# Fitting a minibinder to a PPOX class enzyme from Nocardia

A tryptophan sits in a loop at this site, offering a broad ring for nonpolar contact and an NH group for hydrogen bonding. It belongs to the target, a PPOX class probable F420-dependent enzyme from Nocardia. The binding effects described here were all predicted from computed structures, and nothing was measured.

Target sequence: MALTLQERQEFLAQPHIGALAVAVAPDRAPLNVPIWYQYEPGGELWILTGVESVKLRRLRDAGRFSLMAQVLEPTVRYVTAEGPITRVEPMTDAMHREMAARYLPPDKVDPYLKFAESHGDQVAVFMRPEKWLSADLGDLSELG

Starting binder, 80 residues: MSKDELVKQLASILVDFKSGGSDFDSFNVLIHIILELEKKYPNASEKLISFLEKMKSSVDSEEQKKYIESLIEFLKELEK

The tryptophan is target W36. The site also includes I17, P34 and I35, a patch around T49 and K55, and a helical stretch carrying K108, P111, Y112 and F115. The starting binder met this surface mainly with helices 2 and 4. Each mutant was made from, and compared with, the current lead, initially the starting design. Changes always refer to binder residues.

## 1. L78Q/E79R

This mutant ranked far lower than the starting design. At the end of helix 4, binder L78 had rested against target K108 and hydrogen-bonded to it through the backbone, while E79 only grazed it. The mutant could not be placed reliably on the target. Losing a nonpolar side chain and adding positive charge near a lysine are both plausible causes.

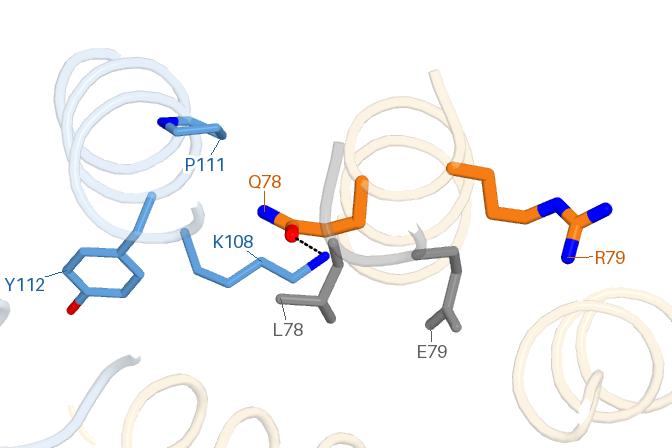
L78Q/E79R near target K108, P111 and Y112, with old side chains in gray, new ones in orange and target residues in blue. Only one of the repeated predictions is pictured each time, with dashes for its possible hydrogen bonds; the text counts only contacts that most of the models share.

## 2. D23L/F24I/I31V

The result was a poorer predicted binder. Binder D23, in the loop before helix 2, had touched target S53 and formed a salt bridge with K55. F24, on helix 2, had nestled among target Y112, F115, A116 and H119. Neither replacement held a lasting contact, although V31 still reached Y112. Hydrogen bonds to target Y112, W36 and K108 also disappeared, suggesting a widely disturbed fit.

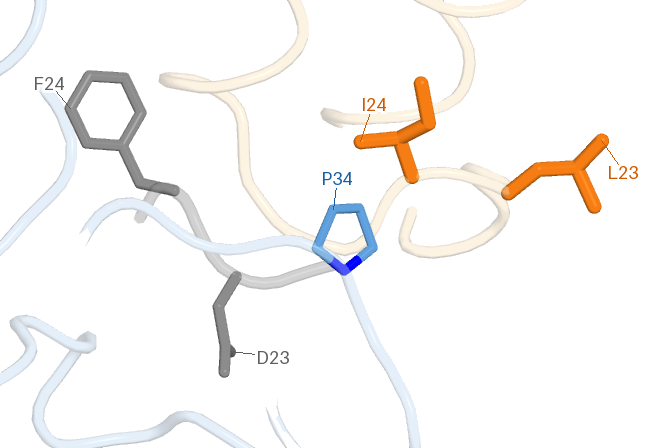
F24I and D23L with target P34, the old binder superimposed on the new pose.

## 3. I31V/S70R/L78V

These changes also ranked lower. Binder V31 lost the contact I31 had made with target Y112 and only brushed L104. On helix 4, R70 kept the F115 contact and added S118, while V78 held its backbone bond to K108 but no longer lay against it. Binder F24 also parted from Y112, F115 and A116. The shorter valines may have loosened the interface, but neither was tested alone.

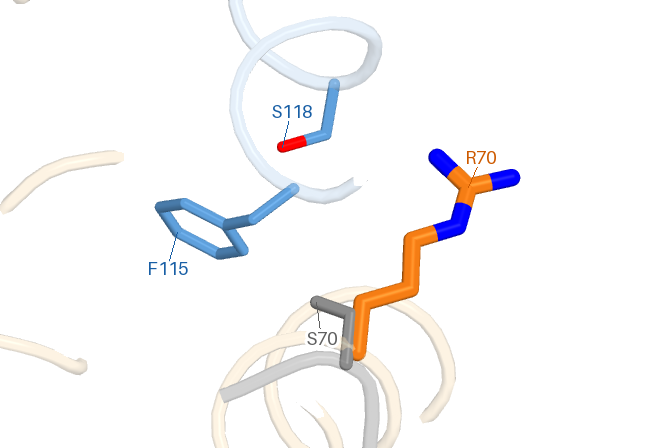
S70R beside target F115 and S118.

## 4. H32N

This single change gave a better predicted binder and became the current lead. On helix 2, binder H32 had touched target I17 and Y103 and hydrogen-bonded to W36. N32 preserved the I17 contact and the W36 bond, and traded contact against Y103 for a hydrogen bond to its backbone. Binder V29 also gained target I35. A compact amide, able to donate and accept hydrogen bonds, probably fitted better than the ring.

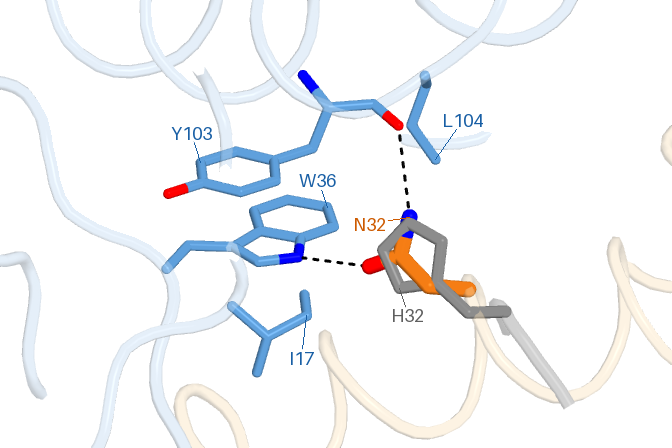
H32N among target I17, W36, Y103 and L104.

## 5. V29I/L78F

The pair ranked higher and was carried forward. Binder I29, on helix 2, met target I17, P34 and I35 just as valine had, and F78 retained leucine's contacts with K108. Elsewhere, binder L35 gained K108, while N32 lost its bond to Y103 and E77 its backbone bond to K108. Larger nonpolar side chains may have filled the same spaces more fully, though the credit cannot be divided between them.

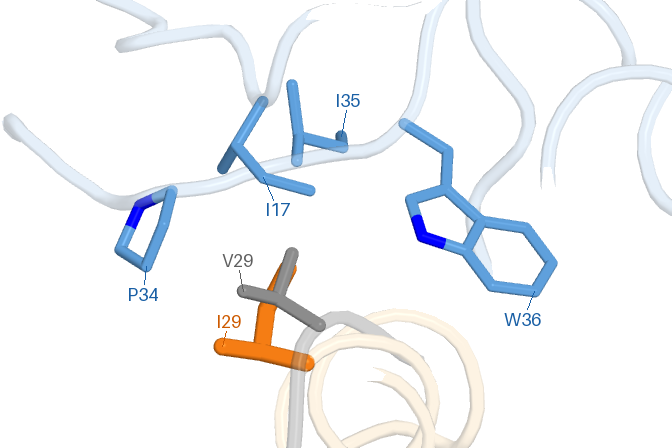
V29I beside target I17, P34, I35 and W36.

## 6. S12K/K39R/S70E

The ranking was essentially unchanged, and the current lead stayed. Binder positions 12, on helix 1, and 39, on helix 2, had no persistent contact with the target before or after. S70 had only skimmed target F115, and E70 skimmed F115 and S118. These peripheral positions apparently had room for charged side chains.

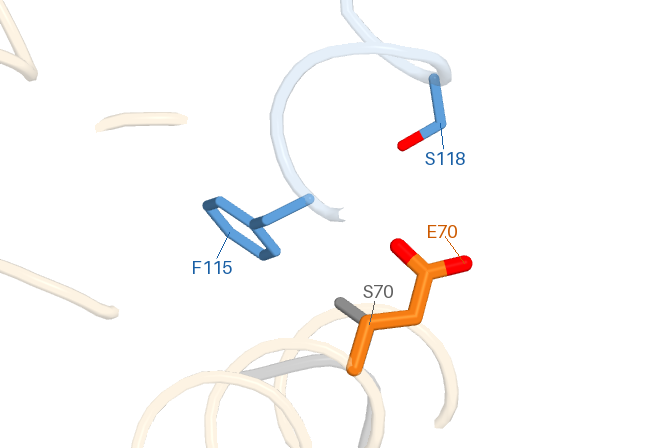
S70E near target F115 and S118.

## 7. E77D

This mutant ranked about level with the current lead and was not kept. On binder helix 4, glutamate and aspartate both leaned against target P111. Shortening the side chain preserved its charge and its partner, which probably explains the indifference.

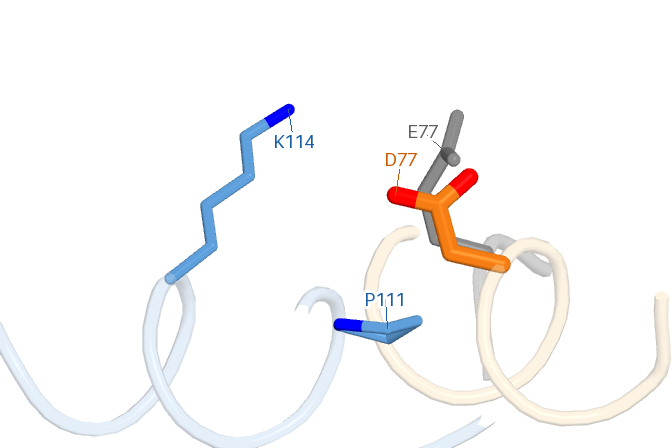
E77D with target P111 and K114.

## 8. F24V

Valine here made a poorer predicted binder. Binder F24 had contacted target Y112, F115, A116 and H119, whereas V24 reached only H119 and Q122. Binder S26 also lost a hydrogen bond to target K55, and new contacts from D25 and F27 did not compensate. A small branched side chain seemed unable to span the space that the phenyl ring had filled.

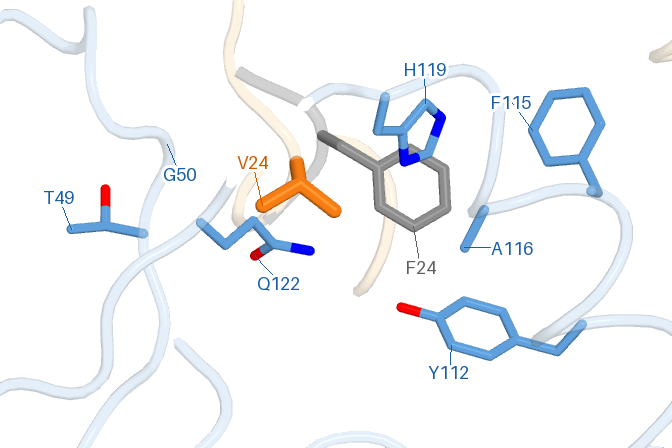
F24V among target T49, G50, Y112, F115, A116, H119 and Q122.

## 9. D23N/N28D/I29K

This combination ranked far lower, and no dependable bound arrangement emerged. In the current lead, binder D23 paired with target K55, N28 lay against W36 and hydrogen-bonded to Y112, and I29 covered I17, P34 and I35. The changes removed the charge needed for a salt bridge and put charges on helix 2 against largely nonpolar surfaces. Burying those charges would likely be costly, but no single cause was isolated.

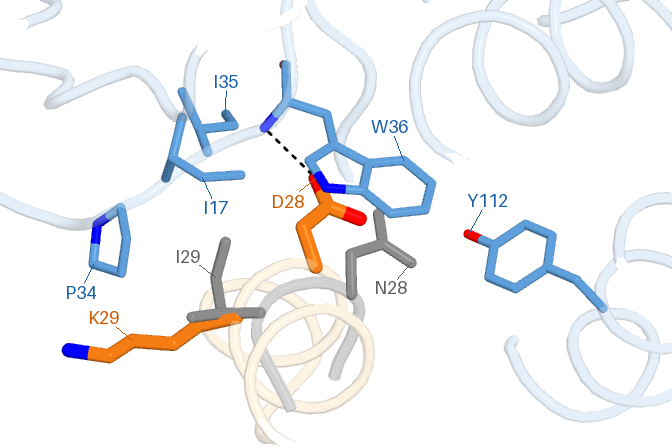
N28D and I29K near target I17, P34, I35, W36 and Y112.

## 10. F24V/N32Q/L35V

With these helix 2 changes, the design ranked lower. Binder V24 kept only target H119 from phenylalanine's partners. Q32 maintained the hydrogen bond to W36 and touched I17 and Y103, while V35 added P105 to the existing K108 contact. Binder D25 lost its hold on target T49. Since F24V had ranked lower by itself, it could account for the result, leaving the other changes hard to judge.

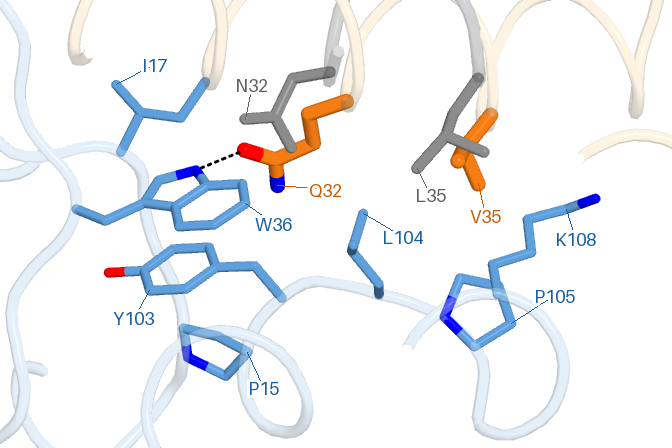
N32Q and L35V with target P15, I17, W36, Y103, L104, P105 and K108.

## 11. F24H

Histidine yielded a poorer predicted binder than phenylalanine. Binder H24 stayed against target H119 but lost Y112, F115 and A116. Contacts from binder D23 to S53 and from L35 to K108 went as well. Aromatic character alone was evidently insufficient, perhaps because the smaller, more polar ring matched these nonpolar surfaces less well.

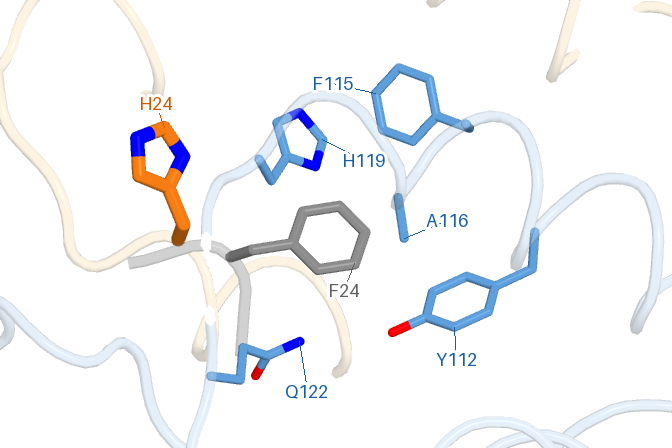
H24 in place of F24, beside target Y112, F115, A116, H119 and Q122.

## 12. K8R/E77D

The pair ranked neither clearly higher nor lower, so it was set aside. Binder position 8, on helix 1, stayed clear of the target with either side chain, and D77 again kept P111. A salt bridge appeared between binder E73 and target K114, while N32 lost I17. These shifts may have offset each other or simply mattered little.

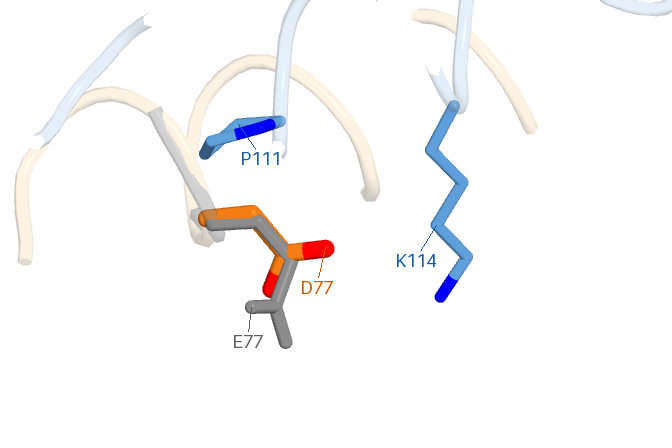
E77D, from the K8R/E77D mutant, near target P111 and K114.

## 13. F24H/K54E/S70E

The mutant ranked below the current lead. This time binder H24 hydrogen-bonded to target Y112 and touched A116 and Q122, but lacked phenylalanine's contacts with F115 and H119. Binder position 54, on helix 3, remained outside the interface, and E70 stayed at its fringe. As F24H alone had also ranked lower, the likely reading is that a hydrogen bond could not replace broad nonpolar contact.

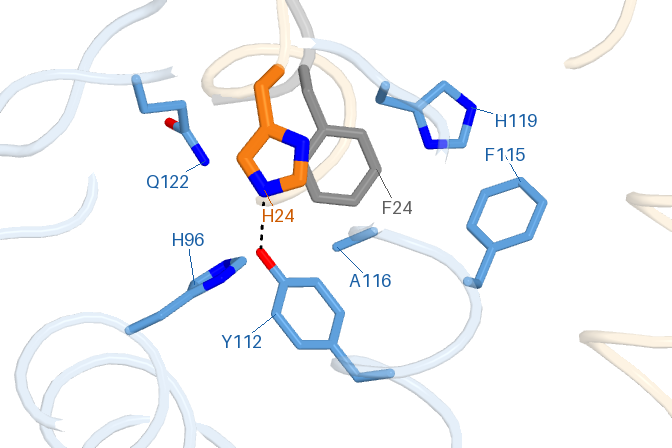
F24H with target H96, Y112, F115, A116, H119 and Q122.

## 14. N32D/F78Y

These changes produced a far poorer predicted binder. Binder D32 still touched target I17 and W36 and hydrogen-bonded to W36, and Y78 kept the contacts with K108, so the contacts do not explain the drop. Shielding a carboxylate from water beside I17 may have been expensive, or the added hydroxyl at position 78 may have fitted badly.

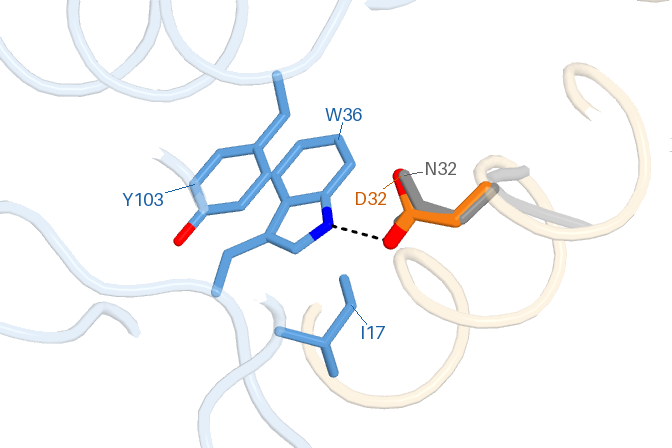
N32D beside target I17, W36 and Y103.

## 15. K8R/S22M/E79S

This mutant ranked higher and took over as the current lead. Binder positions 8 and 22, the latter in the loop before helix 2, made no regular target contact before or after. S79, like E79, only grazed target K108. Binder E38 gained a salt bridge with K108, while N32 lay less closely against W36. Removing E79 might have freed the lysine to pair with E38, but the changed residues' own contacts offer no explanation.

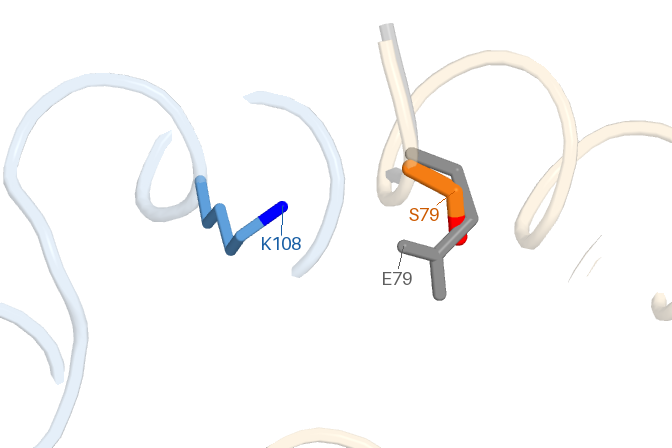
E79S near target K108.

## 16. D25P/I31L

A poorer predicted binder resulted, and the current lead stood. Near the start of helix 2, binder D25 had hydrogen-bonded to target T49 and formed a salt bridge with K55. Proline can do neither with its side chain, and it merely rested against I35 and T49. L31 kept target Y112 but lost W36. The S26–K55 bond and E38–K108 bridge vanished too, so lost polar interactions were a likely cause, though I31L may have contributed.

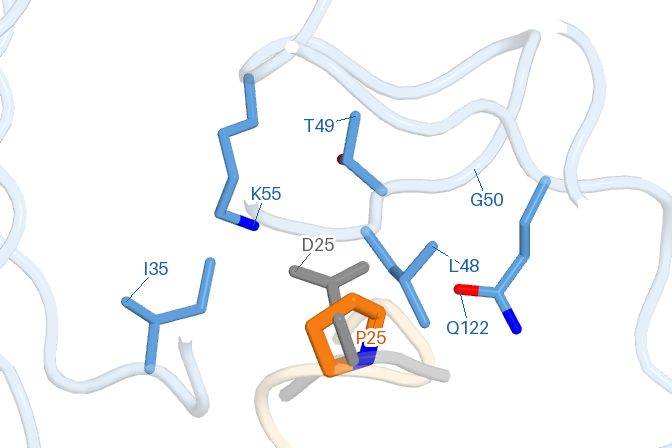
D25P among target I35, L48, T49, G50, K55 and Q122.

## What this target wants from a binder

The best design was mutant 15, which carried K8R/S22M/V29I/H32N/L78F/E79S relative to the start. It ranked far higher than the starting design, and its interface was predicted with confidence.

Final binder sequence: MSKDELVRQLASILVDFKSGGMDFDSFNILINIILELEKKYPNASEKLISFLEKMKSSVDSEEQKKYIESLIEFLKEFSK

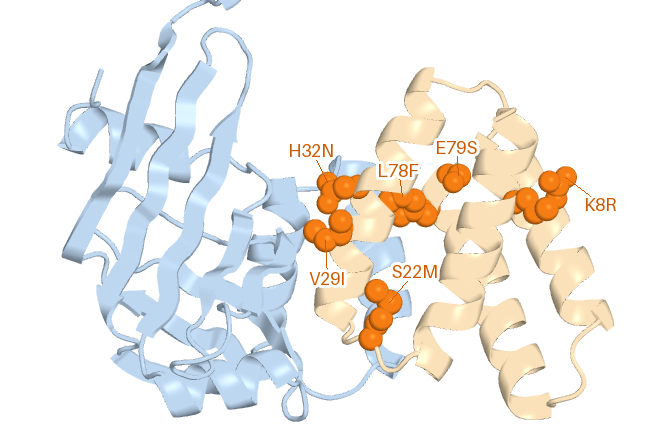
The whole final complex, with the target in pale blue, the binder in pale orange and side chains that differ from the start as orange spheres.

The predictions favored a nonpolar core supplied by binder helices 2 and 4. The clearest preference was phenylalanine at position 24, against target Y112, F115, A116 and H119. Binder F27, L71 and F74 also covered F115, although they were never varied. Isoleucine at 29, facing I17, P34 and I35, and phenylalanine at 78, finally facing L104, K108 and P111, were favored as a pair.

Around target W36, the predictions favored a small neutral amide at binder position 32, alongside the retained N28 and I31. At the edges, the best design met lysines with polar partners: binder D23, D25 and S26 at target K55, and E38 at K108.

The predictions argued most directly against smaller or more polar residues at binder position 24. Evidence from combined changes also cautioned against charges at 28, 29 or 32, polar groups at 78, arginine at 79, replacing I31, and removing the acids that faced K55. Binder positions 8, 12, 39, 70 and 77 tolerated substitutions with little predicted effect.